# Tuning a minibinder against DinB

The target was the damage-inducible protein DinB from Acidobacteriota.

Target sequence: MATISQANVEPAAAPAVAPILQELREEIPATRRLLERVPGDKLAWKPHPKSRSLGELASHIAMIPGMAERVAKHDEFTAGTSATPIQGGIEGIRETFERNAKLADEMLSQMTQQEALAEWRLLFNGREIFRMERAAVLRKTLLNHIYHHRGQLSVYLRLLDVSVPMVYGPTADENPFA

Starting binder sequence: GEVRFNDDAVDEFLNEIADNYPGVSIDDGDVYPDSDSNISDDALMAAEILLLFWPDYQEQLRQ

Modelled complex:
């Protein structure tokens, strides 16, 4: 059956984005586990006046996979209409995360090698701030970005006395060896 | 490829954020508005993307 129609086989992701896509697919479930622990009645809580609230941090994490569309659809960042804030509290945040994760998977799966290696530019008021290979922008905006904020979220959960799930290995709350 | 920055454009952008969006806070390498900010979502996103590449920018300046 697999040899009957080559047209029915999803193409492998382009080499420049395949490692990024594979890593994203592994990290989305880990990020979901943390978002599932966020207490919906504590979204306004802040660990410090200069820090994001729990709701702001969780919302930011949910939006990160959505940056894939902004990076993938254009050769440059372009001005658009205002983004709508996430509605519906923690359930709206989790739903947004899942929708954005699916969209990111689709955008990276469909990206050609030529598109992945093309230069992408950050513009403001028509002036180029920087340019970089699209694949490198995707790695930073999707992976490095989520790791940073996901680490922050695990500390927020601890400070709120919420059980911290395993992301890579045991935590004080989840230890399969205990 | 390596990222390449337009130094004057970086300075101009950050000055414009600072001068025109007084409700915008920069903290821990992130940019986000307080409740009174009038910064456009696109300007905020551009700042966040730039900051993800900030170590690369600092390296370019040393060269």
């Amino acid at each position: 059956m697999a040899t009957i129609s080559q047209a029915n086989v999803e193409p492998a992701a382009a080499p420049a984005v395949a490692p990024i896509l594979q890593e994203l697919r592994e990290e989305i479930p880990a990020t979901r586990r943390l978002l599932e622990r966020v207490p919906g009645d504590k979204l306004a809580w802040k660990p410090h006046p200069k820090s994001r609230s729990l709701g702001e941090l969780a919302s930011h994490i949910a939006m990160i996979p959505g940056m894939a569309e902004r990076v993938a659809k254009h050769d440059e960042f372009t001005a658009g209409t205002s983004a709508t804030p996430i509605q519906g509290g923690i359930e709206g945040i989790r739903e947004t995360f899942e929708r954005n994760a699916k969209l990111a998977d689709e955008m990276l799966s469909q990206m050609t090698q030529q598109e992945a290696l093309a230069e992408w530019r950050l513009l403001f008021n028509g002036r180029e701030i920087f340019r970089m290979e699209r694949a490198a922008v995707l790695r930073k905006t999707l992976l490095n970005h989520i790791y940073h904020h996901r680490g922050q979220l695990s500390v927020y959960l601890r400070l709120l006395d919420v059980s911290v799930p395993m992301v890579y290995g045991p935590t004080a709350d989840e230890n399969p060896f205990a | 490829g390596e990222v390449r920055f337009n130094d004057d454009a970086v300075d101009e952008f950050l000055n414009e954020i600072a001068d025109n969006y007084p409700g915008v806070s920069i903290d821990d390498g992130d940019v986000y508005p307080d409740s009174d900010s009038n910064i456009s979502d696109d300007a905020l996103m551009a700042a966040e993307i730039l900051l993800l590449f900030w170590p690369d920018y600092q390296e370019q300046l040393r060269q």

All structures and binding outcomes here were computed from models of the complex, not measured.

## The binder's two helices

Round 1 tried F5Y/E12Y, whose predicted effect was weaker binding. Binder F5, in the N-terminal loop, had packed against target F130, and E12, in helix 1, had formed a salt bridge with target R127. The variant could not be placed reliably, so its contacts offered no explanation. The starting sequence remained the working design.

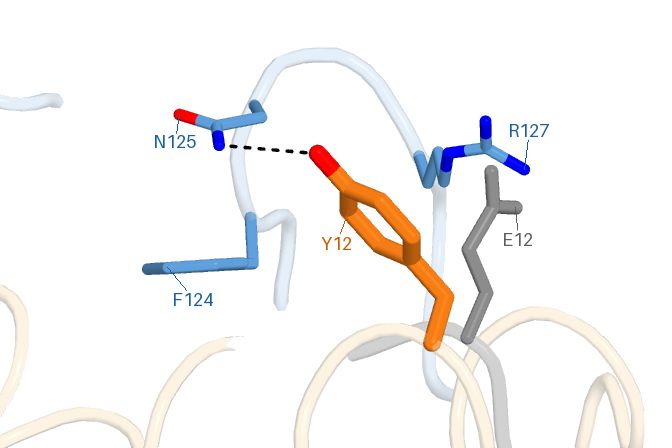
E12Y near target F124, N125 and R127, with the old side chain gray, the new one orange and target residues blue. Only one of the repeated predictions is pictured each time, with dashes for its possible hydrogen bonds; the text goes by what most predictions agree on, which may be fewer bonds.

Next to the working design, round 2's M45Q/A46F variant was predicted to bind worse. In helix 2, Q45 traded methionine's contacts with target R70 and F77 for hydrogen bonds to target H60 and H145. F46 reached target M67, F77, W120 and L122, where alanine had made little contact. The binder shifted, however, and its D30 lost a salt bridge to target R52. The new contacts may not have repaid that displacement, and both mutations were dropped.

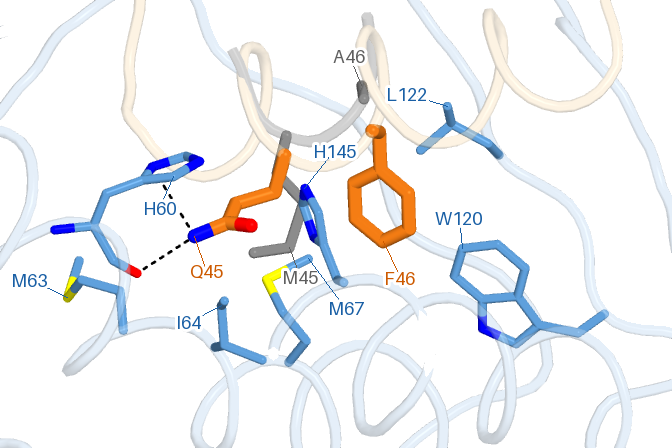
M45Q/A46F with target H60, M67, W120, L122 and H145, the old binder overlaid on the new pose.

Versus the working design, E12L/D41G/A46R bound worse in the round 3 prediction and was discarded. L12 replaced a salt bridge with packing on target F124 and R127, while R46 hydrogen-bonded to the backbone of target G80. G41 lost aspartate's contacts with target S82 and A83. Glycine also tends to destabilize helices, although its share of the loss was not isolated.

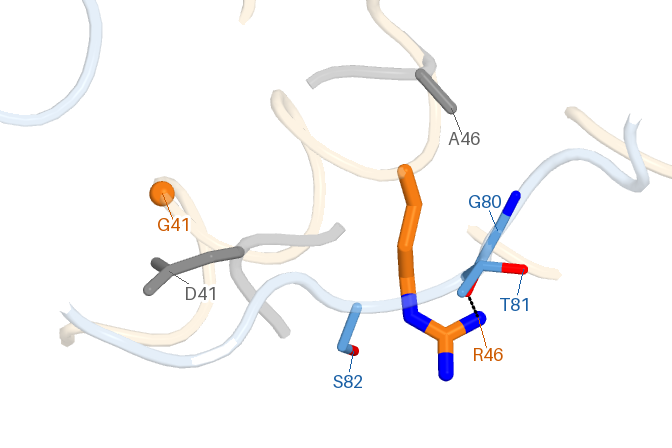
A46R and D41G near target G80, T81 and S82, the old binder overlaid on the new pose.

Round 4 brought E2T/E12M, which left predicted affinity about the same. Binder position 2 only grazed target R131 and M132 before and after. M12 lay against target R127 without a salt bridge, suggesting that this charge pair was dispensable. The working design stayed unchanged.

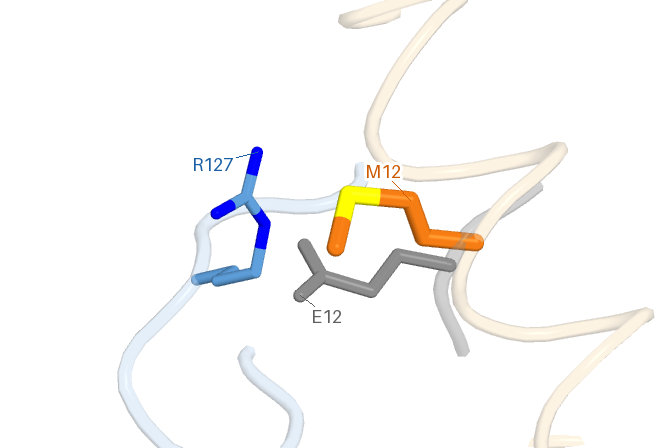
E12M beside target R127.

## The N-terminal loop and the helix contacts

In round 5, V3P/E16Y was predicted to enhance affinity and became the working design. Binder P3 kept valine's contact with target M132 but lost target F130. In helix 1, Y16 still packed on target F124, while a hydrogen bond to target N125 passed from binder position 16 to E12. An aromatic ring may suit F124 better than a carboxylate does, and proline may stiffen the loop, but neither was tested alone.

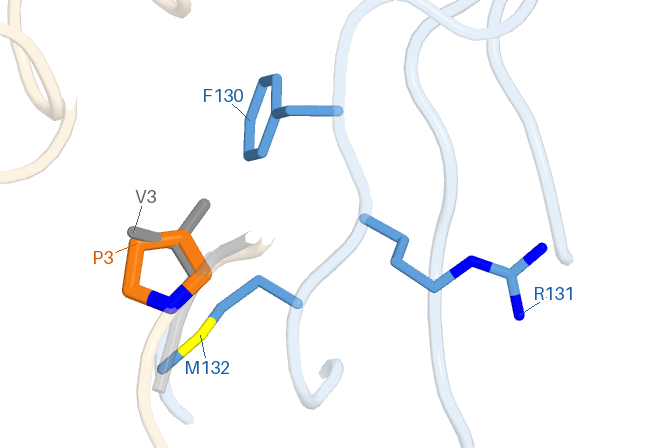
V3P beside target F130, R131 and M132.

The predicted effect of F5Y/D8K/D42Y in round 6 was much weaker binding, and it was rejected. Y5 still touched target F130, whereas K8 lost even the faint contact with target R127, whose positive charge it now shared. Near the start of helix 2, Y42 touched more target residues than aspartate had, but gave up the salt bridge to target R70 and a hydrogen bond to the backbone of target S82. Broader packing may have been a poor substitute for these polar links.

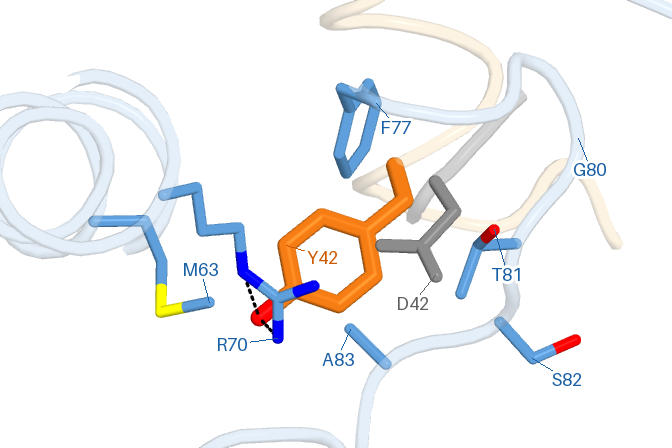
D42Y among target M63, R70, F77 and the G80–A83 loop.

Next to the working design, round 7's P3Q/A43M/M45W variant was modelled to bind better, and all three mutations were carried forward. Q3 made no lasting contact, but binder R4 and F5 now packed on target M132. M43 reached target A79 and G80, where alanine had only brushed G80. W45 kept target M67 and added R70. The larger side chains on helix 2 plausibly filled spare room at the interface.

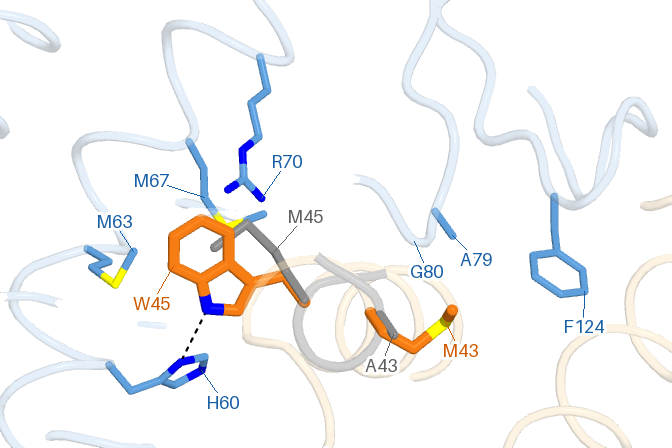
M45W and A43M near target M67, R70, A79 and G80.

## The helices against the target's aromatic residues and histidines

Versus the working design, Y16F/W45F/E48M was expected to bind worse in round 8 and was not kept. F16 still packed on target F124, and F45 retained target M67 and R70 while adding F77. The clearest change was at binder position 48, where glutamate had formed a salt bridge with target R52 and hydrogen bonds with target H60, H145 and H149. Methionine merely rested against two of those histidines, probably leaving this polar cluster without a good partner.

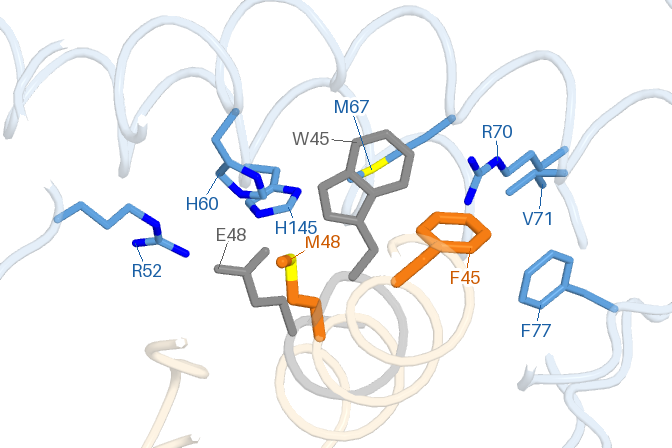
W45F and E48M with target R52, H60, M67, R70, F77 and H145.

Round 9 brought E12D/I49K, and predicted affinity fell sharply. The shorter D12 kept the salt bridge to target R127 but no longer reached target F124 or N125. In helix 2, K49 gained a hydrogen bond to target H145 but lost isoleucine's packing on target F130. Placing a charge in this largely hydrophobic patch was a plausible cost. Neither mutation was retained.

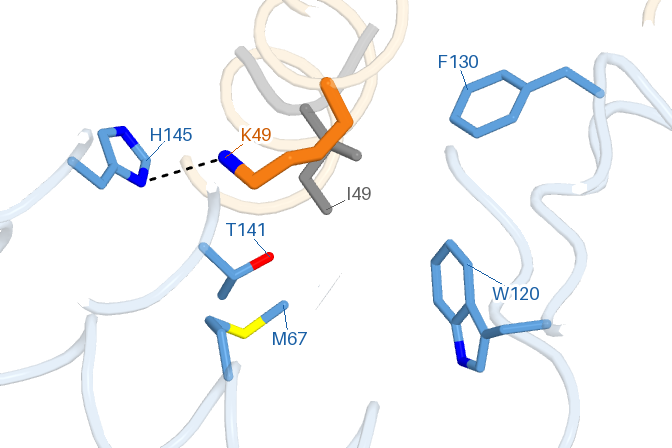
I49K among target M67, W120, F130, T141 and H145.

In round 10, A9V/E12Y was an affinity-enhancing change in the model and became the working design. In helix 1, V9 covered target R127, E128 and I129, where alanine had touched only I129. Y12 gave up the salt bridge but packed on target F124 and R127 and kept a hydrogen bond to target N125. Elsewhere, binder D30 gained a hydrogen bond to target H149, and binder Y32 one to the backbone of target K50. E12Y had also appeared in round 1, so its value may depend on the surrounding sequence, or the accompanying mutations may have decided both outcomes.

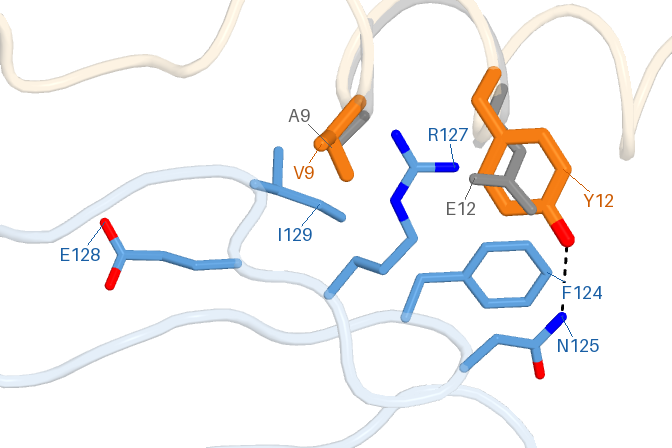
E12Y and A9V against target F124, N125, R127, E128 and I129.

The computed effect of F13Q/Y16F/L52F in round 11 was far weaker binding, and the set was dropped. Binder F13 and Y16 had both packed on target F124, with F13 also touching target I129. Binder L52, in helix 2, had fitted against target K140, T141 and H145. No trustworthy arrangement emerged for the variant, so lost hydrophobic packing at 13 and crowding at 52 remained conjectures.

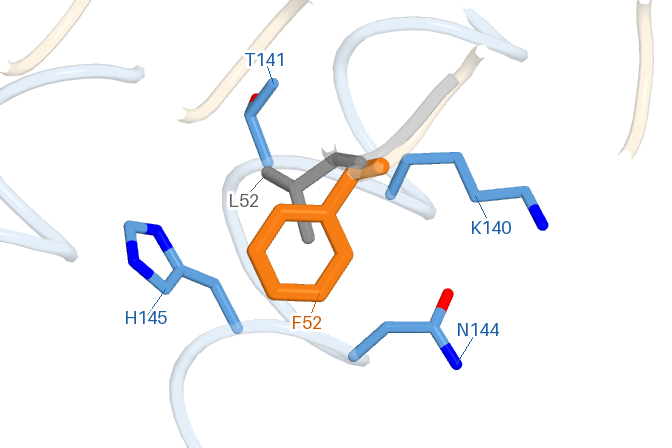
L52F near target K140, T141, N144 and H145.

## The binder's strand-pairing loop and other contact sites

Next to the working design, round 12's R4N/D42F variant was predicted to bind much worse and was discarded. N4 kept the backbone pairing with target R131 but lost arginine's salt bridge to target E119. F42 packed on target R70, F77 and T81–A83, yet lost the salt bridge to R70 and the hydrogen bonds to T81. Removing two charge pairs together probably contributed to the drop.

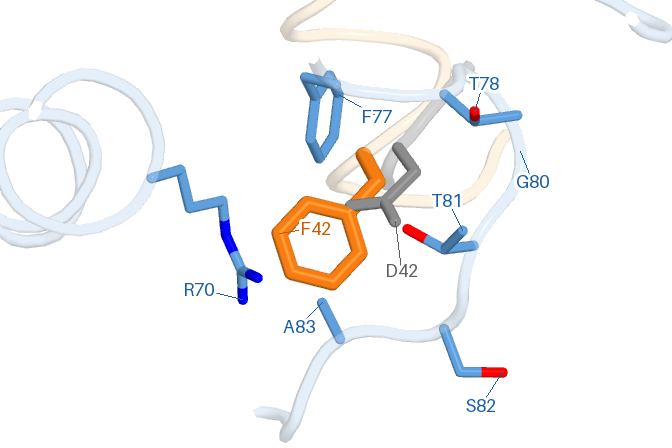
D42F beside target R70, F77 and the T78–A83 stretch.

Versus the working design, R4A/F13L/L50K bound far worse in the round 13 prediction and was also set aside. Binder A4 retained only its backbone pairing with target R131. L13 held target F124 but lost I129, and the lysine at binder position 50 abandoned leucine's packing on target I129 and F130. Both changes uncovered the same target strand, which appeared to prefer hydrophobic partners.

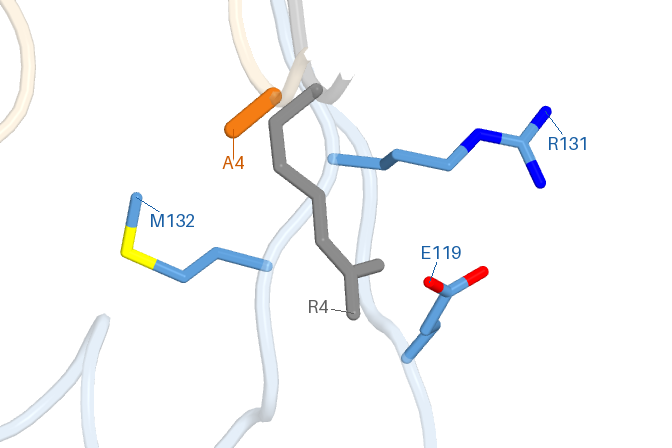
R4A near target E119, R131 and M132.

Round 14 brought N6K/D42V, which lowered predicted affinity and was not adopted. In the N-terminal loop, K6 kept the backbone pairing with target I129 but only packed on target E128, to which asparagine had hydrogen-bonded. The opposite charges formed no salt bridge. V42 touched target F77, A79 and G80 but lost R70 and T81. Like tyrosine and phenylalanine, it could not reproduce aspartate's polar network.

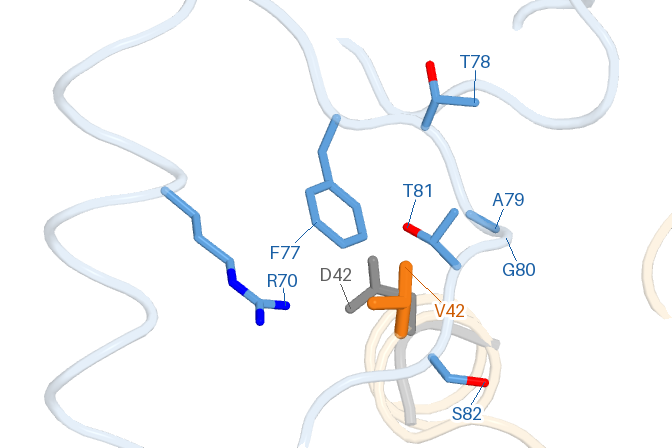
D42V near target R70, F77, A79, G80 and T81.

In round 15, R4I/Y32F was predicted to reduce affinity, leaving the working design in place. I4 preserved the backbone pairing with target R131 but lost the salt bridge to target E119. In the binder's second strand, F32 still packed on target K50, S51 and R52 but lacked the hydroxyl that had bonded to the K50 backbone. Either missing polar link could have mattered.

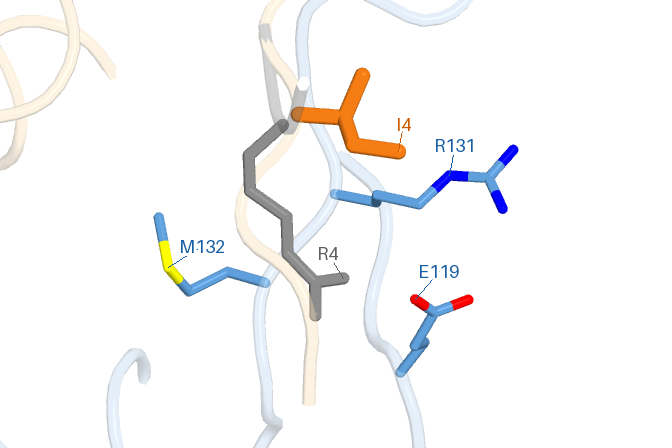
R4I beside target E119, R131 and M132.

## The whole interface

The best design came from round 10 and carried V3Q/A9V/E12Y/E16Y/A43M/M45W relative to the start. It was predicted to bind far better than the starting binder, with a confidently modelled interface.

Final binder sequence: GEQRFNDDVVDYFLNYIADNYPGVSIDDGDVYPDSDSNISDDMLWAAEILLLFWPDYQEQLRQ

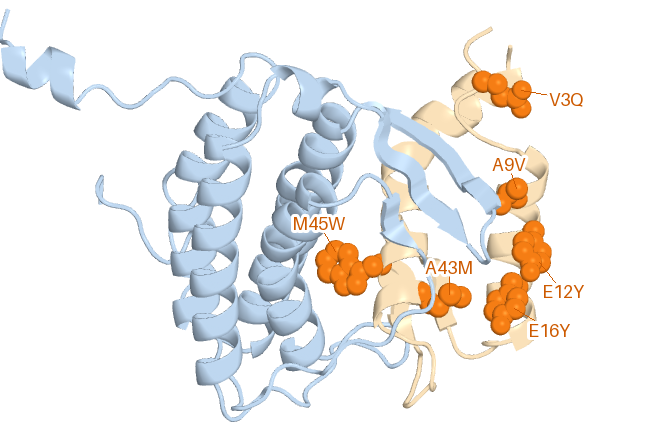
The final complex, with the target pale blue, the binder pale orange and side chains that differ from the start as orange spheres.

The predictions favored hydrophobic cover for the target's F124–M132 stretch, supplied by binder F5, V9, Y12, F13, Y16, I49, L50 and F53. They also favored bulky, largely nonpolar side chains on helix 2: M43 against target A79 and G80, and W45 against target H60, M63, I64, M67, F77 and H145.

Around this packing, the models favored specific polar partners. Binder R4 paired with target E119, and binder D42 with target R70 and T81. The acidic binder residues D30 and E48 met target R52 and nearby histidines, while binder N6 and Y32 hydrogen-bonded to target E128 and K50, respectively.

The predictions argued against lysine at binder positions 49 or 50, replacing F13, tyrosine at 5, phenylalanine or arginine at 46, and exchanging the charges at 4, 42 or 48 for neutral side chains. Because every round combined mutations, these preferences were inferred from patterns rather than established residue by residue.